Q: A tryptophan on the target, a BP74 N-terminal domain-containing protein from Imperialibacter, lies where loops from both chains of this antibody Fv meet.

The target sequence is: MSIRHFFILLLSGLALAGCGVTDDDIPKNETTVFFLVTEFGAEKGDSYILPLSSAEDIAKARAIVADRNNEALDRLVVAKVAATDGTETYLNKDLLRNVTWSWKVTEFSGFAGSTIEILDGGPQDVENDMDWWFDNTGQEEGTGNIGFWGYTVQREVSPEEIKK

The starting antibody is: VH: EVQLVQSGAEVKKPGASVKVSCKASGYTFTRRSIHWVRQAPGQGLEWIGGIKPYSGYTFYRRKFQGRVTMTADTSTSTVYMELSSLRSEDTAVYYCARTLLYSKDFDYWGQGTLVTVSS VL: DVQVTQSPSSLSASVGDRVTITCRSSESVLNIFGKNLLSWYLHKPGKAPQLLIYEASKRLSGVPDRFSGSGSGTDFTLTISSLQPEDFATYYCQQAFSRPLTFGQGTKVEIK

Backbone model:
């Protein structure tokens, strides 16, 4: 029995608690945990939502949140992004500013070490010129990548909190 | 237009400290990191470290760890670099530079600040 | 740390010459998005460095097209197709793949 099969079985027992959101755009995994991503040390400014569905990724994110001052952790968020189509309105939220982005995270790529410089910029820079951002960071049409240095998971958030 | 304007030249004795300022204009100060690079006489370019101005997050090259401090004042759009326990080999022109949006390449540089360390 | 090494350390050339400078990185600077995070600068005494090329081959806006960059992974080249009087300077490569950010030792291009 492979570790992947065991991992999948562990995830299958959970469902998102409803708060009036339809599930049409939520990943088909039975468990998704959402994290607020902010610039380290910032209480204001740009933020975005990171959905994680793998138990391994969720555990890594929780470890980062629990030990936020540990610079040795691989804590830089690397992810794919795309324009929102208006169907997953809680995934494109800038929670700290209580506004929305025209883009959202579509795929988590991993946590990178603090010494690896993936991309500069921030969430607002994607918003300012999405076509340019996607053309210059993406490997597939209509997609881009993010890896803003200094940004990491701050805390878990619920769909109820995001929609407020 | 983007500008980075640095403070003037400094002459210091060994063991002293120097604080160089870099005032940014023409762009949103908090959206780009500022880095410091120096060039000693007859030498190449040497990266010292960088700062993200909004949070104050910094990373320093190991050889400067413990001697360098970078800070940012968002109200004046100014970054500071302080280098302590100066030695003669710290004599150099010190540059601040802004990163490109999507990489750690430096598209705008300050004019440079000569720091001379001599007895 | 990722080190970058330039060759040659200096060269003499005449206006109109084709000039080639190489940069070798101790580790690949190709990131997970397929970008080679290597840049080239021109530096004249008493002036700030000028960015010419980023991501190995992209010219910064306003840089003349006689400057071109090529290469991938660990081996990179800056080419000046027809040297002009204002091109006599020291050239540096820089890797932006990982901290600490590192520059090559420089290549001085001198008039023959």
């Amino acid at each position: 029995m492979s570790i992947r099969h065991f991992f999948i079985l562990l995830l299958s027992g959970l469902a998102l608690a409803g708060c009036g959101v339809t599930d049409d755009d939520i990943p088909k995994n039975e468990t998704t945990v959402f994290f607020l991503v902010t610039e380290f040390g910032a209480e204001k400014g740009d933020s975005y939502i990171l959905p994680l569905s793998s138990a391994e990724d969720i555990a890594k994110a929780r470890a980062i949140v629990a030990d936020r001052n540990n610079e040795a952790l691989d804590r830089l968020v690397v992810a794919k992004v795309a324009a929102t189509d208006g169907t997953e309105t809680y995934l494109n939220k800038d929670l700290l500013r209580n506004v929305t982005w025209s883009w959202k995270v579509t795929e988590f790529s991993g946590f990178a070490g603090s010494t690896i410089e993936i991309l500069d910029g921030g969430p607002q820079d994607v918003e300012n010129d999405m076509d340019w951002w996607f053309d210059n960071t993406g490997q597939e049409e209509g997609t881009g990548n993010i890896g803003f240095w200094g940004y990491t998971v701050q805390r878990e958030v619920s769909p109820e909190e995001i929609k407020k | 237009e983007v500008q980075l304007v640095q403070s003037g030249a400094e002459v210091k004795k060994p063991g002293a400290s120097v604080k160089v300022s870099c005032k940014a204009s023409g762009y949103t100060f908090t959206r780009r990191s500022i880095h410091w690079v120096r060039q000693a006489p007859g030498q190449g370019l040497e990266w010292i470290g960088g700062i993200k101005p909004y949070s104050g997050y910094t990373f320093y090259r190991r050889k400067f760890q413990g001697r360098v401090t970078m800070t940012a004042d968002t109200s004046t759009s100014t970054v500071y670099m302080e280098l302590s326990s100066l030695r003669s080999e710290d004599t150099a022109v010190y540059y601040c530079a802004r990163t490109l949006l999507y990489s750690k390449d430096f598209d705008y540089w300050g004019q440079g600040t000569l720091v001379t360390v001599s007895s | 740390d990722v080190q970058v090494t330039q060759s040659p350390s200096s060269l003499s050339a005449s206006v109109g010459d084709r000039v080639t400078i190489t940069c070798r990185s101790s580790e690949s600077v190709l990131n997970i998005f397929g970008k080679n995070l290597l840049s080239w600068y021109l530096h004249k005494p008493g002036k700030a460095p000028q960015l010419l090329i980023y991501e190995a081959s992209k010219r910064l806006s306003g840089v003349p097209d006689r400057f071109s960059g090529s290469g991938s992974g660990t081996d990179f080249t800056l080419t000046i197709s027809s040297l002009q009087p204002e091109d006599f300077a020291t050239y540096y490569c820089q890797q932006a793949f990982s901290r600490p950010l590192t520059f090559g030792q420089g290549t001085k291009v001198e008039i023959k």

What surrounds that tryptophan?

A: Numbering sequentially along each chain, it is W149, touched by heavy-chain S33, K52, Y57 and K104 and light-chain R99. The target's acidic E39, E117 and D120 lie nearby. All structures and binding effects here are computed predictions, not measurements.

Q: What does heavy-chain Y102M do?

A: It is predicted to boost binding and becomes the current lead. In CDR-H3, tyrosine rests against target W132, while methionine also reaches W133 and T137. A flexible, nonpolar side chain probably fits this aromatic patch better than a rigid ring.

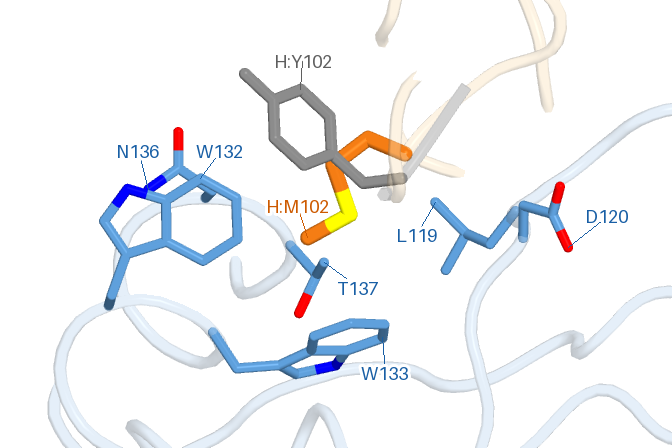
Heavy-chain Y102M is shown with the old side chain gray, the new one orange and target residues, including W132, W133 and T137, blue. Only one of the repeated predictions is pictured each time, with dashes for its possible hydrogen bonds; only those that persist from model to model count as bonds in the text.

Q: And heavy-chain K104V, in the same loop?

A: Predicted affinity is about the same, so lysine stays. Valine touches target E117 but gives up the salt bridges to E117 and D120. Heavy-chain K52 gains a bridge to D120, which may compensate.

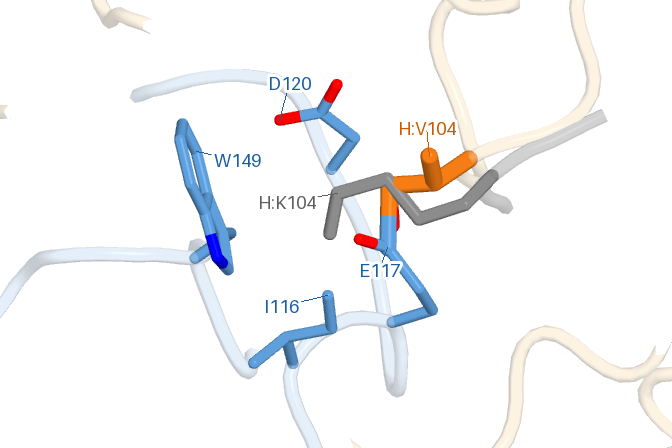
Heavy-chain K104V appears with target E117, D120 and W149.

Q: How does heavy-chain F59D fare?

A: This mutant outperforms the current lead in silico and replaces it. The CDR-H2 phenylalanine only grazes target T115 and W149, whereas aspartate settles against W149. Heavy-chain S55 gains a backbone hydrogen bond to target E39, but other contacts disappear, leaving the cause unclear.

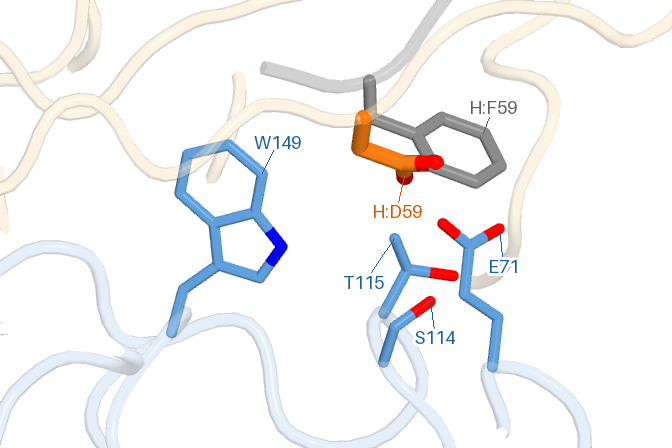
Heavy-chain F59D is drawn with target T115 and W149.

Q: What about reversing the first change, with heavy-chain M102Y?

A: That is predicted to bind more weakly, so methionine remains. Tyrosine contacts target D125, W132 and W133 but misses T137, and neighboring heavy-chain L101 loses a backbone hydrogen bond with target D120. Both comparisons suggest methionine's advantage involves reaching T137.

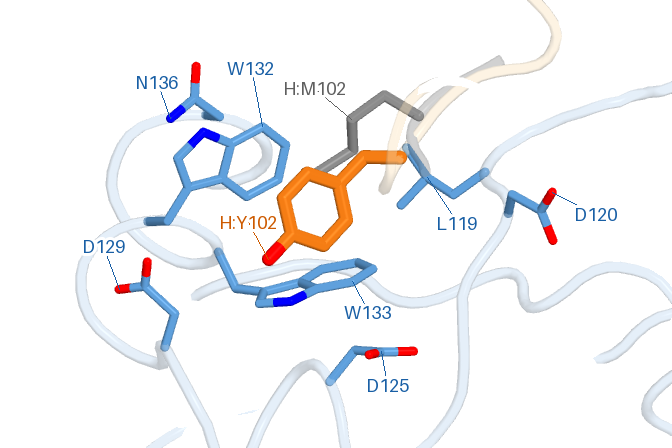
Heavy-chain M102Y appears with target D125, W132 and W133.

Q: What happens with light-chain A96S/F97P?

A: Predicted binding hardly moves, and neither change is kept. In CDR-L3, position 96 makes no lasting target contact with either side chain. Phenylalanine at 97 skims target T115, and proline adds only glancing contact with I116 and E117.

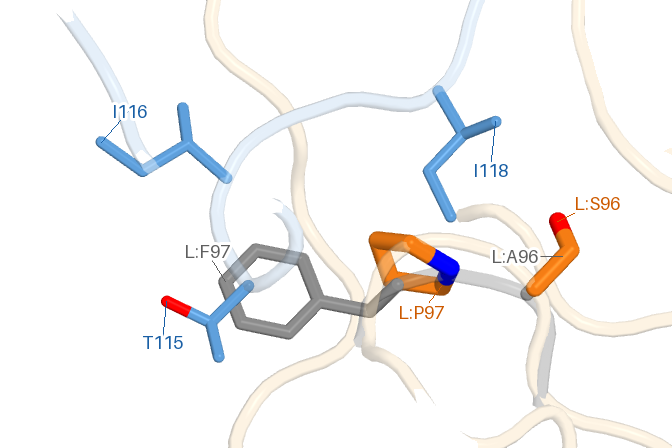
Light-chain A96S/F97P is shown with target T115, I116 and I118.

Q: And heavy-chain K104M?

A: It performs about as well in silico, so the current lead stands. Lysine here lies against target I118 and W149; methionine keeps both and adds D120. Together with the valine result, this suggests the positive charge is dispensable.

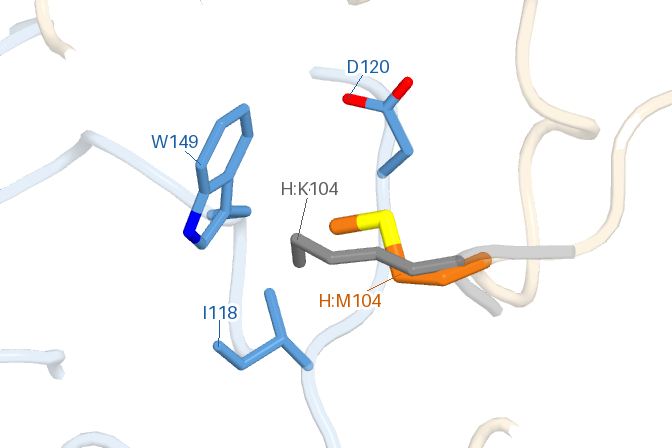
Heavy-chain K104M is drawn with target I118, D120 and W149.

Q: What about heavy-chain K52R/light-chain R99E?

A: Predicted affinity is essentially unchanged, and the pair is dropped. In CDR-H2, lysine contacts target E39 and W149 and hydrogen-bonds to the target backbone; arginine does likewise and adds salt bridges to E39 and D120. The CDR-L3 change trades contact with target T115 for a hydrogen bond to W149. The extra polar contacts bring no net gain.

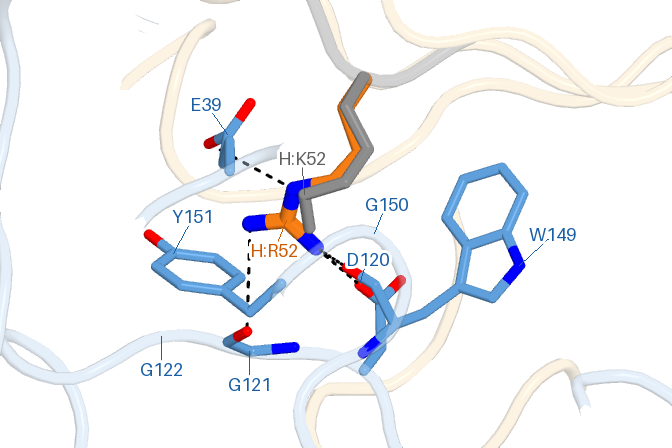
Heavy-chain K52R appears with target E39, D120 and W149.

Q: How does heavy-chain H35A/Y57I do?

A: It underperforms in silico and is set aside. Alanine in CDR-H1 loses histidine's contact with target W149. Isoleucine in CDR-H2 keeps tyrosine's contacts with target F40 and G150 but also loses W149. Uncovering the tryptophan plausibly hurts, though neither change is isolated.

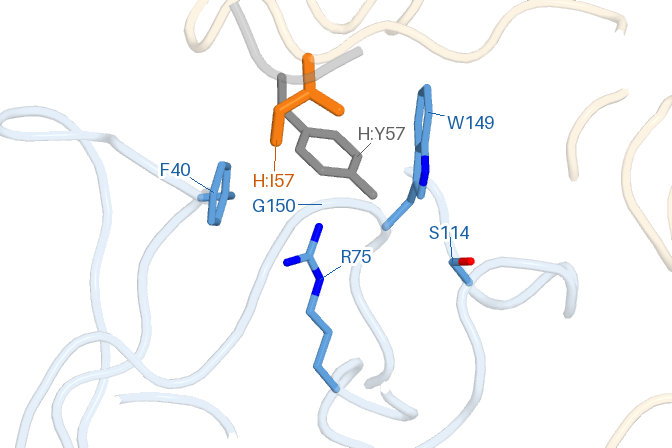
Heavy-chain Y57I is shown with target F40, W149 and G150.

Q: And light-chain L37Y?

A: It is expected to bind about equally well, so leucine stays. This CDR-L1 leucine has no persistent target contact, and the larger tyrosine merely brushes target E117 and I118, apparently too lightly to matter.

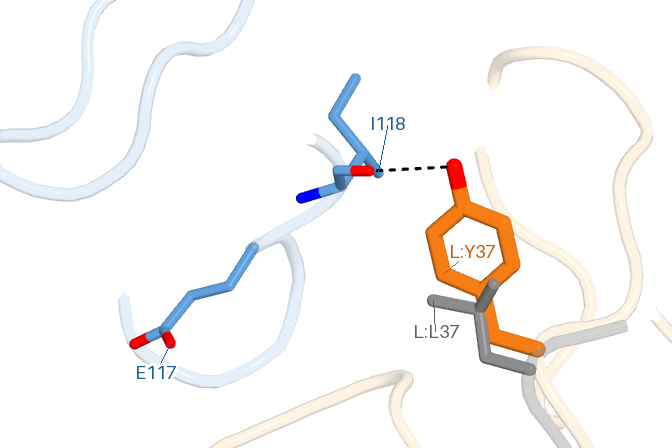
Light-chain L37Y is drawn with target E117 and I118.

Q: What does light-chain F33R do in that loop?

A: It is predicted to diminish binding and is not kept. Phenylalanine lies against target L119 and N145; arginine retains L119 but exchanges N145 for T137. A charged group probably suits the surface around that leucine less than a nonpolar ring does.

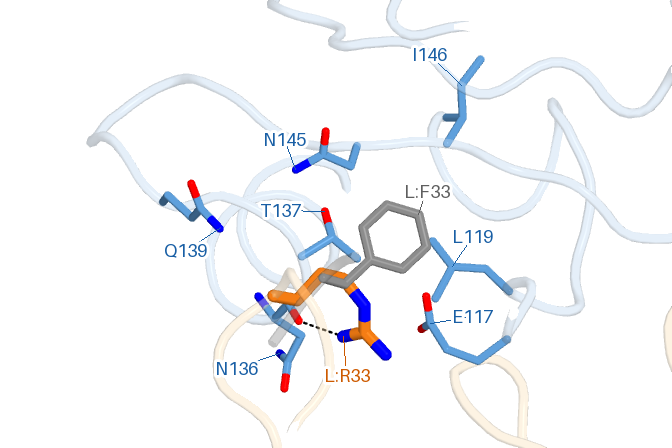
Light-chain F33R appears with target L119, T137 and N145.

Q: What about heavy-chain K52L/light-chain F97W?

A: Predicted affinity is far lower, so the current lead holds. Leucine still touches target W149 but loses E39 and lysine's hydrogen bonds to the D120 and W149 backbones. Tryptophan replaces a phenylalanine that only skims target T115, and its backbone hydrogen-bonds to that of target I116. Since arginine is tolerated at heavy-chain 52, losing a positive hydrogen-bond donor may be responsible, but the tryptophan could contribute.

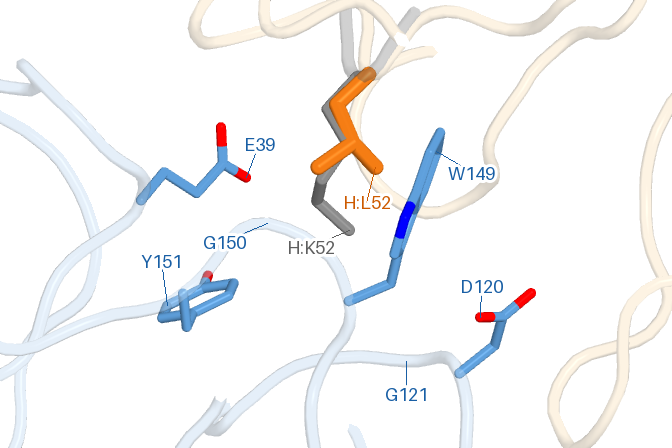
Heavy-chain K52L is shown with target E39, D120 and W149.

Q: And heavy-chain Y54N/light-chain R99Q?

A: This mutant is predicted to bind far more tightly and becomes the current lead. In CDR-H2, tyrosine rests on target K44 and G45 and hydrogen-bonds to the G45 backbone; asparagine instead bonds to the K44 backbone and touches E39. Glutamine keeps arginine's contact with target T115, adds W149, and hydrogen-bonds to the S114 backbone, while its own backbone pairs with that of T115. Neutral amides seem well suited to these exposed backbone groups, although the credit cannot be divided.

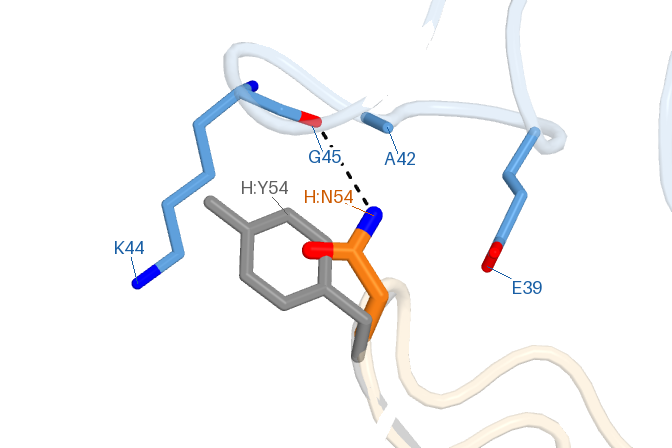
Heavy-chain Y54N is drawn with target E39, K44 and G45.

Q: How does heavy-chain Y57V fare?

A: It is expected to be a much weaker binder, so tyrosine stays. The ring spans target F40, W149 and G150, while valine reaches only W149. Heavy-chain K52 also loses its packing against target E39. A short, branched side chain probably cannot cover this broad surface.

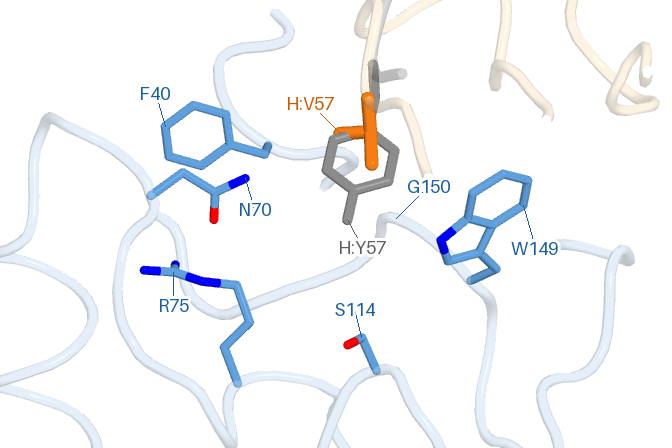
Heavy-chain Y57V appears with target F40, W149 and G150.

Q: What happens with heavy-chain Y57N/M102N?

A: It underperforms badly in silico and is discarded. The antibody adopts a different pose. Heavy-chain N57 hydrogen-bonds to target Y151 instead of covering F40, W149 and G150. Heavy-chain N102 touches target I116, abandoning the W132 and W133 patch and a backbone bond with D120. Small polar residues may leave both patches unanchored, but the shift obscures each change's role.

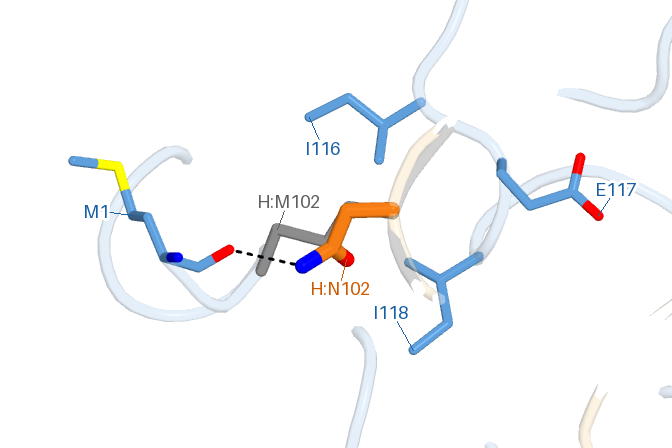
Heavy-chain M102N is shown with target I116, E117 and I118, with the old binder overlaid on the new pose.

Q: Which design is best overall?

A: The one carrying heavy-chain Y54N/F59D/Y102M and light-chain R99Q. Its predicted affinity is far higher than the starting antibody's, and its interface is modelled with confidence.

Its sequence is: VH: EVQLVQSGAEVKKPGASVKVSCKASGYTFTRRSIHWVRQAPGQGLEWIGGIKPNSGYTDYRRKFQGRVTMTADTSTSTVYMELSSLRSEDTAVYYCARTLLMSKDFDYWGQGTLVTVSS VL: DVQVTQSPSSLSASVGDRVTITCRSSESVLNIFGKNLLSWYLHKPGKAPQLLIYEASKRLSGVPDRFSGSGSGTDFTLTISSLQPEDFATYYCQQAFSQPLTFGQGTKVEIK

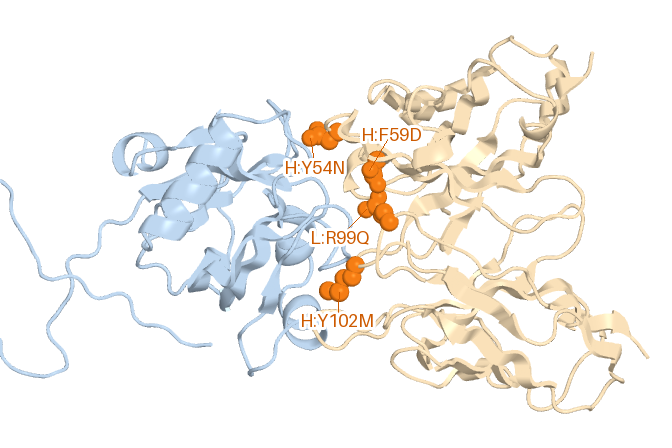
The whole final complex shows the target in pale blue, the binder in pale orange and the changed side chains as orange spheres.

Q: What does this target want from a binder?

A: The predictions favor surrounding target W149, with a broad aromatic ring at heavy-chain 57 and probably a positive hydrogen-bond donor at heavy-chain 52. They favor flexible methionine at heavy-chain 102, joining heavy-chain L101 against target W132 and W133, and phenylalanine at light-chain 33 against target L119. Aspartate is preferred to phenylalanine at heavy-chain 59, and amides at heavy-chain 54 and light-chain 99 are favored as a pair.

Heavy-chain 104 and light-chain 37, 96 and 97 tolerate the changes tried without benefit. The predictions argue against shrinking heavy-chain 57, restoring tyrosine at heavy-chain 102 or putting arginine at light-chain 33. From paired changes only, they also caution against alanine at 35, leucine at 52 and asparagine at 102 in the heavy chain.